Scientist: The target is a DUF2383 domain-containing protein, with this sequence: MKYTEEMSNKLNELLEKNYDAEKGYKKAAENVENTKLKQFFNEQSEQRNSFGHELKSEIKNYGEEPDKGGSTKGALHRTWMDIESAFSSNNEETILEEVQRGEKAAIEEYNEVINDTTLPPTTQQILTKHRDNIQNAWQSAKNFENVVS

The starting design is a 94-residue minibinder: QSLFEEKMEEFRSFARRVFELASSSSASSSEGAEEIERLALRAIHARHQMRQILNRSGLSSPDSPPAILLSKSEEDFDRVYELYKRYKARRAAQ

Predicted starting complex, target first:
């Protein structure tokens, strides 16, 4: 497989996860009443949309086309969608636990791509920025969980 | 000389050095294999920069001279990447 196809496949997997996370956070915001938590979820949804745009631009820098959201890979792209029932429970603790699980999975997937030794520095900078922001979101979700009972 | 042409010449230079070293007796040594990997990574990054520059310029039409030059470099680039994988695998097996 060509280098650009291999890299674009990895970036498209991350793009799909960001689309799922954007939808997951939007749904979570609709299902909590705590104003600060709702604001946090909406901010994260917007951030994941922004990450998606950055990934689409970077995929084009490999000469490939970005995948359409939510439909280009098998079951792996559905992690956030499969926990939708937890978001609709209106149980803030349960929602925050599912958010933390999704964020941890995303961090691991980002690290797998970041650790590819062929990764150009400009791609690495983008992905590292995304991963660091996701890690901050994971920590914030954990902090919120400690406050809600 | 444009920035695109600078990166193209960097790519060509690194790719040539990779091909020369890979065809030499030095390729069988751990030092030679490490150098092939290093040069191949430099070529990979230079080619990525060529495409970034092309995309930012708005001259990405397949008929533009930079797009034609990028397209003509594809065969050499594919060879560079295959050599990178080959010599990386050899060092990992040491």

Where does it sit on the target?

Colleague: It covers three stretches of the target: Met1 to Glu6, Glu58 to Gly63, and Thr117 to Thr123. The binder's second helix mainly faces the latter two, while its third helix meets the N-terminus, Thr117 and Thr118. All the structures and binding effects here are predicted, not measured.

Scientist: Each mutant is compared with the parent sequence, meaning the best binder so far. Tell me if arginine 51 to tyrosine compromises binding.

Colleague: It doesn't; predicted binding strengthens. Like the arginine, Tyr51 lies against the target's Asn61, Tyr62 and Gly63, and the binder's Asn55 now also packs against target Lys60. A flat, rigid ring may cover this helix end better than a flexible, charged chain. This mutant becomes the parent sequence.

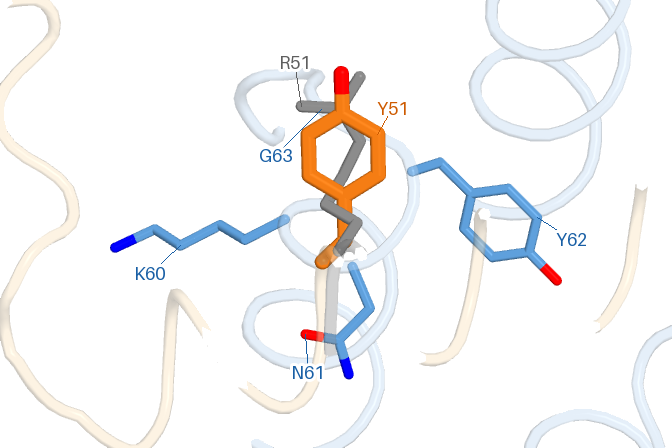
Arginine 51 to tyrosine beside target Lys60 to Gly63, with the old side chain gray, the new one orange and target residues blue. In every panel, a dashed line is a polar contact in that particular model; the text goes by what most predictions agree on, which may be fewer bonds.

Scientist: Is histidine 48 to methionine bad news for binding?

Colleague: Yes, very bad news in the prediction. His48 hydrogen-bonds to the target's Glu58 and Asn61 backbone while packing against Asn61, Tyr62 and Pro120. Methionine touches target Tyr3, Thr4, Tyr62 and Pro120 but makes neither bond, and the binder's Tyr51 loses target Gly63. Nonpolar contact apparently cannot replace those polar links.

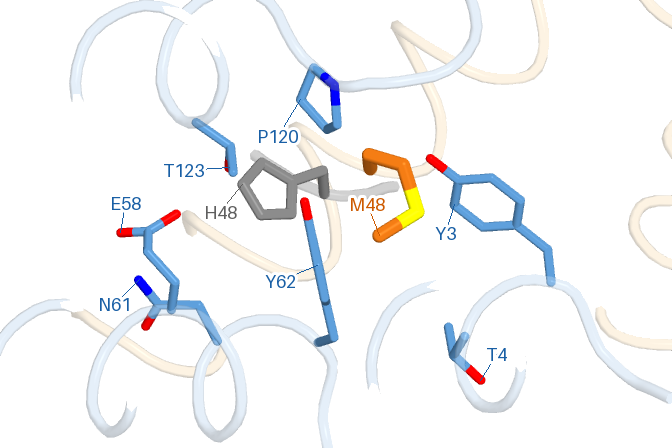
Histidine 48 to methionine, with target Tyr3, Glu58, Asn61, Tyr62 and Pro120.

Scientist: Determine whether binding rises after glutamine 52 to asparagine.

Colleague: No, it is predicted to fall sharply. Gln52 rests on target Asn61 and hydrogen-bonds to Thr122, whereas asparagine only grazes Pro121 and Thr122. The binder shifts, and its Leu41 and Ile44 lose their packing. The amide is the same but sits one carbon closer to the backbone, so reach probably matters.

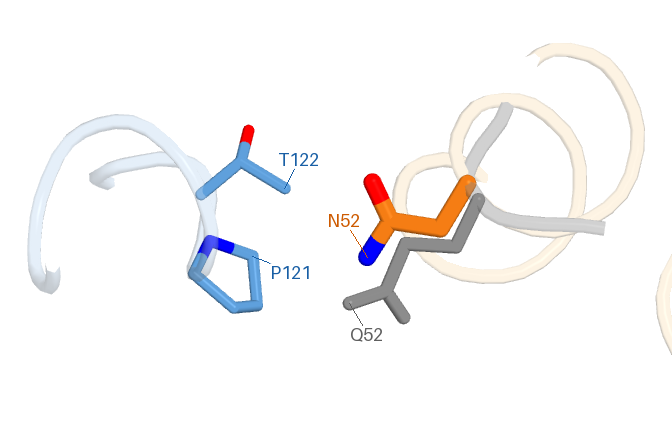
Glutamine 52 to asparagine near target Pro121 and Thr122, with the old binder laid onto the new pose.

Scientist: Tell me if tyrosine 51 to valine compromises binding.

Colleague: Yes, predicted binding is severely compromised. No reliable complex emerges, so there are no new contacts to read. Valine is probably too short to cover the target's Asn61 to Gly63, and its branched shape suits helices poorly.

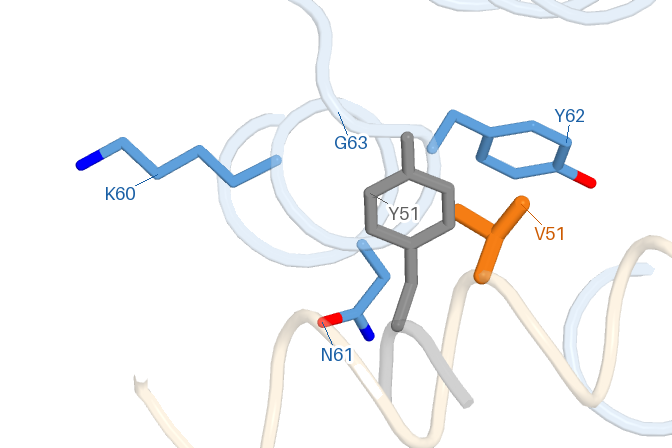
Tyrosine 51 to valine beside target Lys60 to Gly63.

Scientist: Are aspartate 78 to proline and tyrosine 81 to aspartate, together, bad news?

Colleague: Yes, expected binding is far worse, again without a dependable pose. In the parent sequence, Asp78 lies against target Lys2, and Tyr81 packs against target Tyr3 and Glu6, hydrogen-bonding to the latter. Proline could disrupt the third helix, and aspartate could repel Glu6, but the pair doesn't separate these effects.

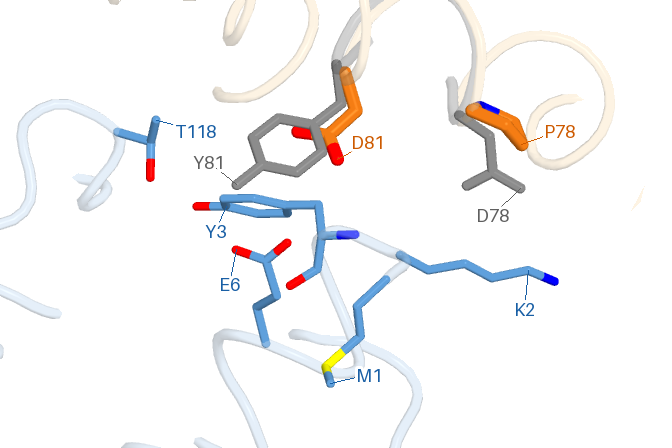
Aspartate 78 to proline and tyrosine 81 to aspartate, laid onto the earlier pose near target Lys2, Tyr3 and Glu6.

Scientist: Does binding rise after tyrosine 51 to methionine with glutamate 82 to tryptophan?

Colleague: No, it drops steeply in the model. Met51 keeps the target's Asn61 and Tyr62 but misses Gly63, and the binder's Asn55 stops packing against target Lys60. Glu82 only brushes target Met1, and Trp82 finds no lasting contact. Poorer coverage at 51 is a plausible cause, though neither substitution is isolated.

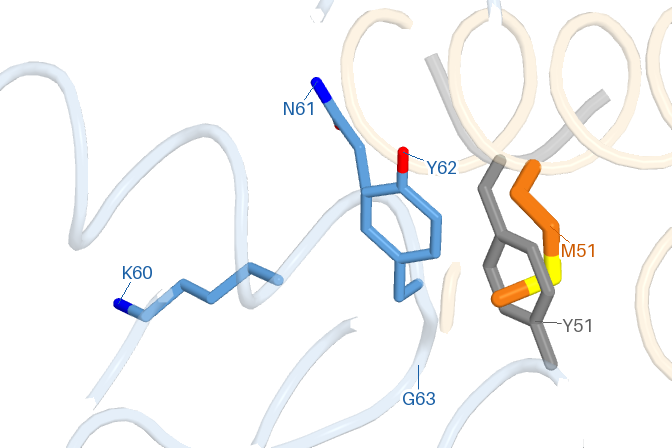
Tyrosine 51 to methionine beside target Lys60 to Gly63.

Scientist: Tell me if aspartate 78 to arginine compromises binding.

Colleague: Yes, the predicted loss is large. Asp78 sits against target Lys2, while arginine holds no steady contact. Replacing a negative charge with a positive one beside that lysine likely turns attraction into repulsion.

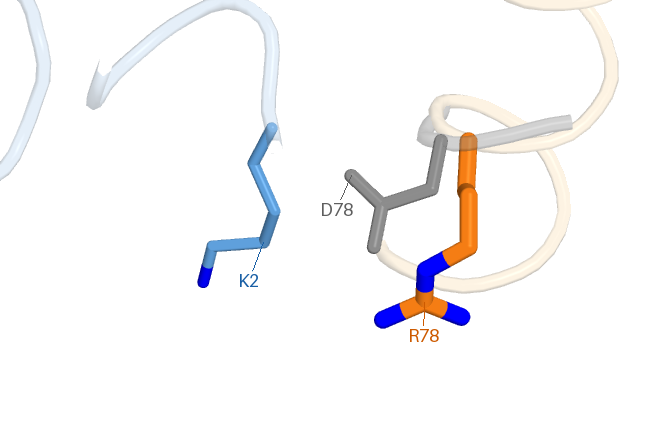
Aspartate 78 to arginine near target Lys2.

Scientist: Is phenylalanine 77 to leucine with tyrosine 81 to tryptophan bad news?

Colleague: No, the prediction is good news. Leu77 gives up the phenylalanine's packing on target Tyr3 and just grazes Thr4. Trp81 keeps the tyrosine's contacts with target Tyr3 and Glu6, hydrogen bond included, adds packing on Lys2 and Thr118, and bonds to the Met1 backbone. The binder's His45 gains a bond to the target's Thr118 backbone, though its Asn55 loses packing on Lys60. The larger ring may help by bridging two target stretches, but the credit belongs to the pair. Both substitutions join Tyr51 in the parent sequence.

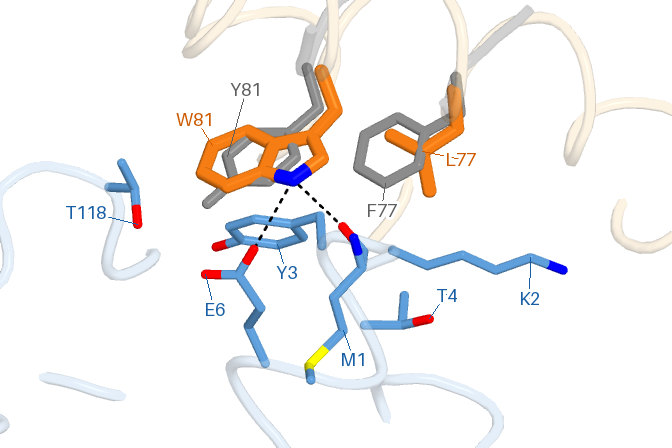
Phenylalanine 77 to leucine and tyrosine 81 to tryptophan, with target Met1 to Thr4, Glu6 and Thr118.

Scientist: Determine whether binding rises after leucine 41 to histidine with serine 60 to alanine.

Colleague: No, computed binding falls. His41 packs against target Thr118 as leucine does, and the binder's loop position 60 has no steady contact either way. Despite new packing on target Tyr3 and Met7, the binder's His45 loses target Pro120 and its bond to Thr118, and Trp81 loses its bond to Met1. Position 41, being at the interface, is the likelier cause.

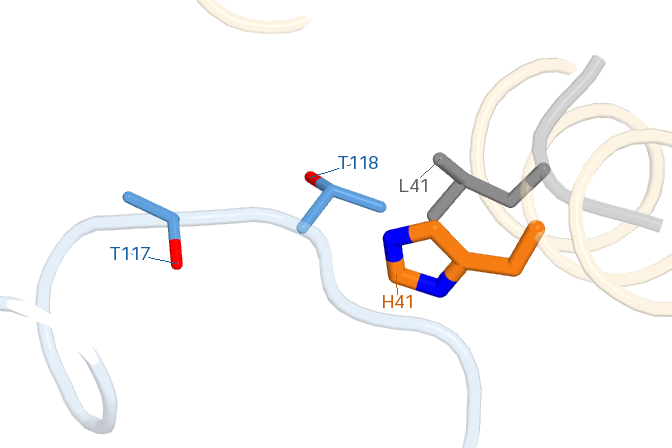
Leucine 41 to histidine beside target Thr117 and Thr118.

Scientist: Tell me if histidine 45 to threonine with arginine 86 to lysine compromises binding.

Colleague: No, predicted binding is essentially intact. His45 bonds to the target's Thr118 backbone and lies along Leu119, Pro120 and Pro121, of which threonine keeps only Pro121. Position 86 stays out of steady contact. The contacts don't explain why so much can go at no apparent cost. The parent sequence stays.

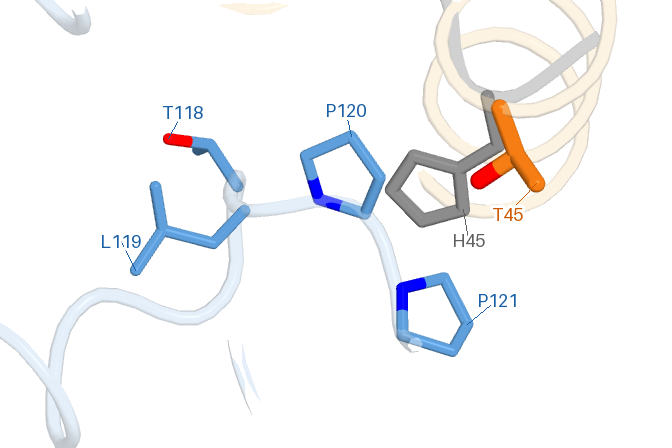
Histidine 45 to threonine beside target Thr118 to Pro121.

Scientist: Is aspartate 63 to glycine bad news?

Colleague: It is predicted to be neither good nor bad. This binder loop position has no lasting target contact with either residue, which probably explains its tolerance. The substitution isn't kept.

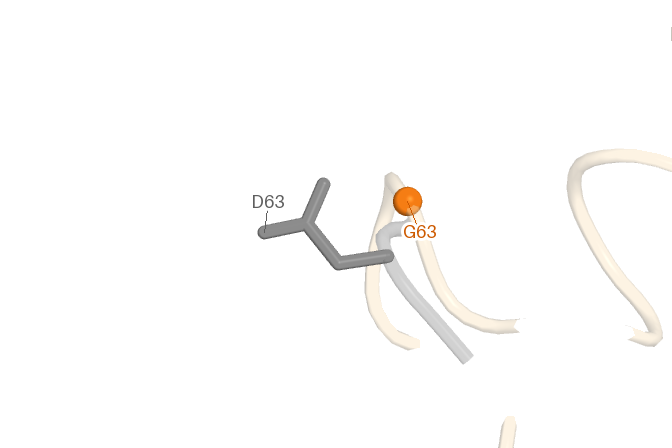
Aspartate 63 to glycine, with no target residue close enough to draw.

Scientist: Does binding rise after asparagine 55 to threonine?

Colleague: No, it is expected to fall. Asn55 hydrogen-bonds to the target's Asn61 and Lys60 backbone. Threonine keeps only the Asn61 bond, and the binder's His45 loses its bond to target Thr118. A short hydroxyl side chain seems unable to serve both partners as the amide does.

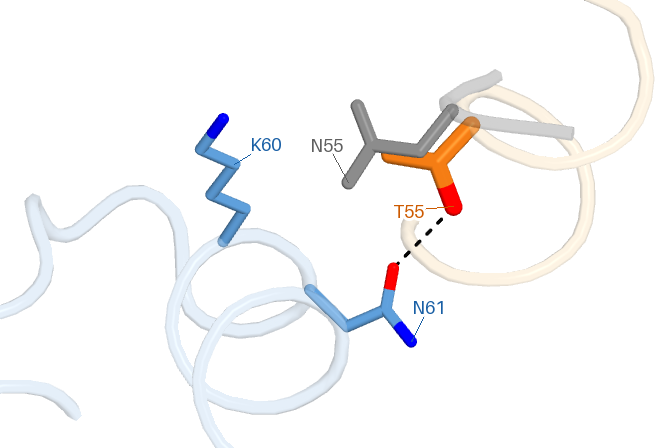
Asparagine 55 to threonine beside target Lys60 and Asn61.

Scientist: Tell me if serine 60 to alanine alone compromises binding.

Colleague: No, modelled binding is about the same, and the parent sequence stands. Neither side chain engages the target from this binder loop. That points to His41 as the trouble in the earlier pair.

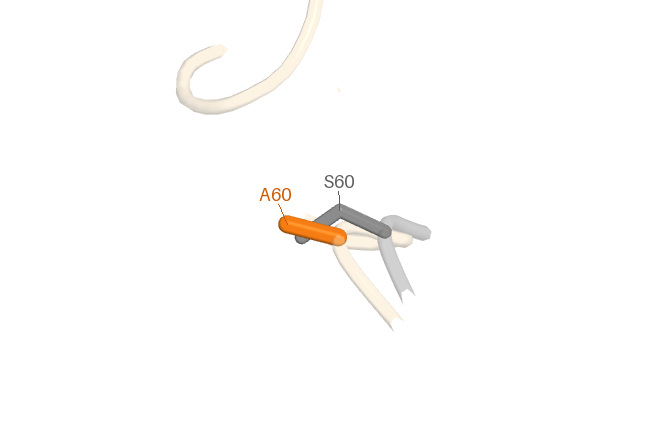
Serine 60 to alanine, with no target residue close enough to draw.

Scientist: Is histidine 48 to serine with tyrosine 51 to asparagine bad news?

Colleague: Yes, predicted binding is much weaker. In this parent sequence His48 bonds to target Thr123 as well as Glu58 and Asn61, whereas serine merely touches Pro120. Asn51 bonds to the target's Asn61 and Tyr62 backbone but misses Gly63. The binder's Gln52 also loses its bond to target Thr122, and Asp78 leaves Lys2. Shrinking both residues probably hollows out the interface, though their shares are unknown.

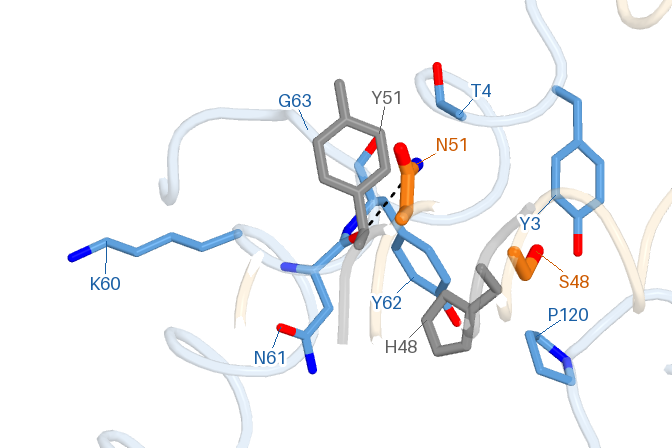
Histidine 48 to serine and tyrosine 51 to asparagine, with target Lys60 to Gly63 and Pro120.

Scientist: Determine whether binding rises after leucine 41 to histidine alone.

Colleague: No, it falls in the prediction, so this substitution is enough to explain that earlier pair. His41 still meets target Thr118, but the binder's His45 and Trp81 again lose their bonds to the target backbone. The polar ring may fit less comfortably than leucine and unsettle its neighbors.

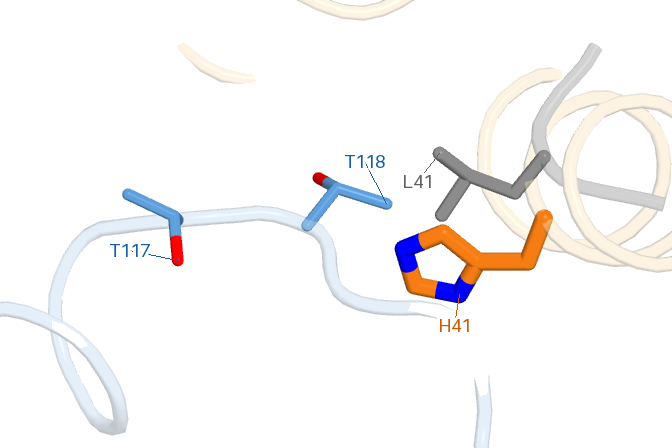
Leucine 41 to histidine on its own, beside target Thr117 and Thr118.

Scientist: Tell me if asparagine 55 to aspartate with aspartate 78 to serine compromises binding.

Colleague: Yes, the computed loss is severe. Asp55 forfeits the hydrogen bonds to target Lys60 and Asn61, only skimming Ser57 and Asn61, and Ser78 loses target Lys2. Unlike asparagine, a charged aspartate cannot donate a hydrogen bond to a backbone carbonyl, while serine lacks the charge that complements lysine. Either could contribute.

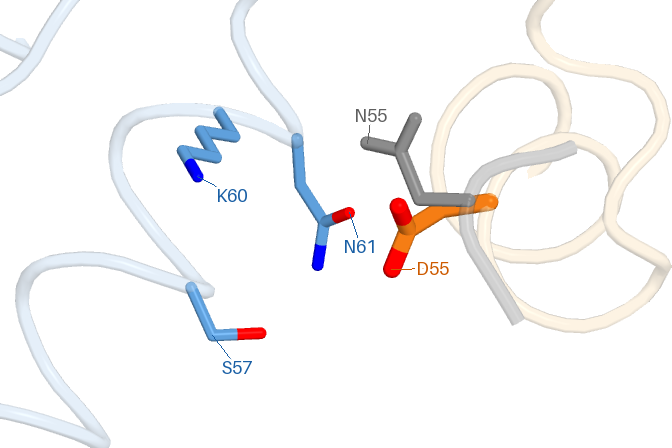
Asparagine 55 to aspartate near target Ser57, Lys60 and Asn61.

Scientist: Is lysine 85 to arginine bad news?

Colleague: Neither good nor bad, as modelled. Lys85 now only brushes target Met1 and Glu6. Arginine forms a salt bridge with Glu6, but the binder's Trp81 loses its hydrogen bond to that same residue, so gain and loss may cancel. Lysine stays.

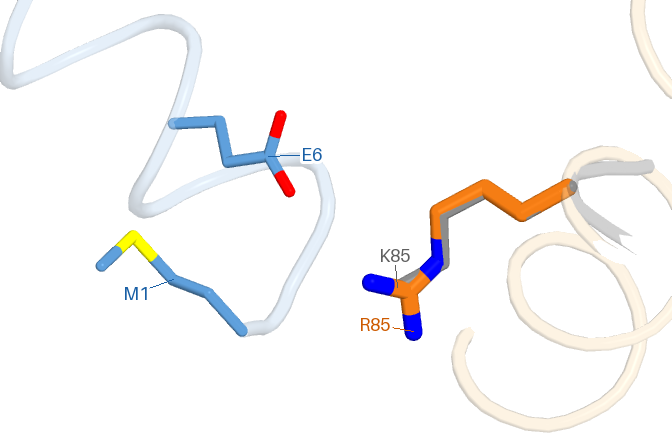
Lysine 85 to arginine near target Met1 and Glu6.

Scientist: Does binding rise after histidine 48 to leucine?

Colleague: No, predicted binding falls a long way. Leucine packs against target Tyr3, Tyr62 and Pro120 but cannot make the histidine's bonds to Glu58, Asn61 and Thr123. As with methionine, filling the space seems insufficient without polar atoms.

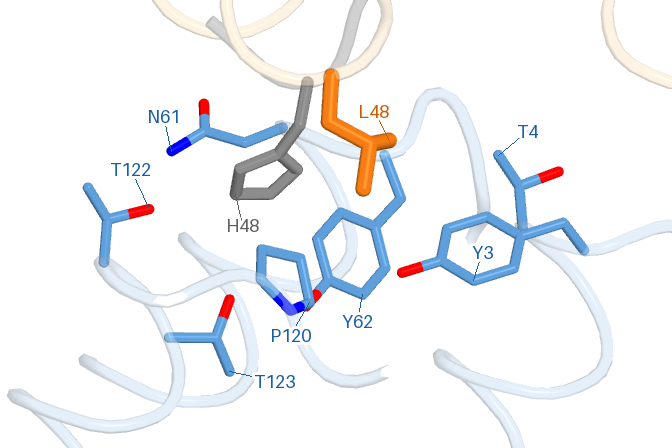
Histidine 48 to leucine, with target Tyr3, Asn61, Tyr62, Pro120 and Thr123.

Scientist: Which design is best overall?

Colleague: The one carrying arginine 51 to tyrosine, phenylalanine 77 to leucine and tyrosine 81 to tryptophan. It is predicted to bind better than the start, with a confidently modelled interface. Its sequence is: QSLFEEKMEEFRSFARRVFELASSSSASSSEGAEEIERLALRAIHARHQMYQILNRSGLSSPDSPPAILLSKSEEDLDRVWELYKRYKARRAAQ

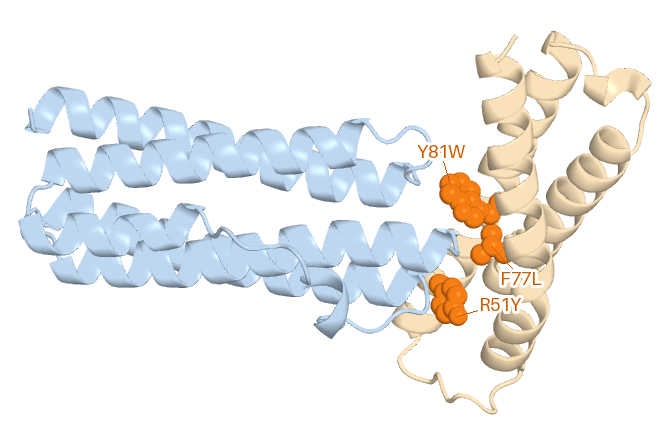
The final complex, with the target pale blue, the binder pale orange and side chains that differ from the start as orange spheres.

Scientist: So what does this target want from a binder?

Colleague: On the binder's second helix, the predictions favor histidine at 48, which both packs and hydrogen-bonds between the target's Glu58, Asn61 and Thr123. They favor tyrosine at 51 to cover target Asn61 to Gly63, glutamine at 52 to reach Thr122, asparagine at 55 to bond with Lys60 and Asn61, and leucine at 41 against Thr118.

On the third helix, they favor aspartate at 78 beside target Lys2, and tryptophan at 81, paired with leucine at 77, spanning the target's N-terminus and Thr118. Binder positions 45, 60, 63, 85 and 86 tolerate the substitutions tried, without predicted gain.

They argue against nonpolar replacements at 48, smaller side chains at 51 or 52, threonine at 55, histidine at 41 and a positive charge at 78. Proline at 78 and aspartate at 55 or 81 also look unfavorable, though each appears only as part of a pair.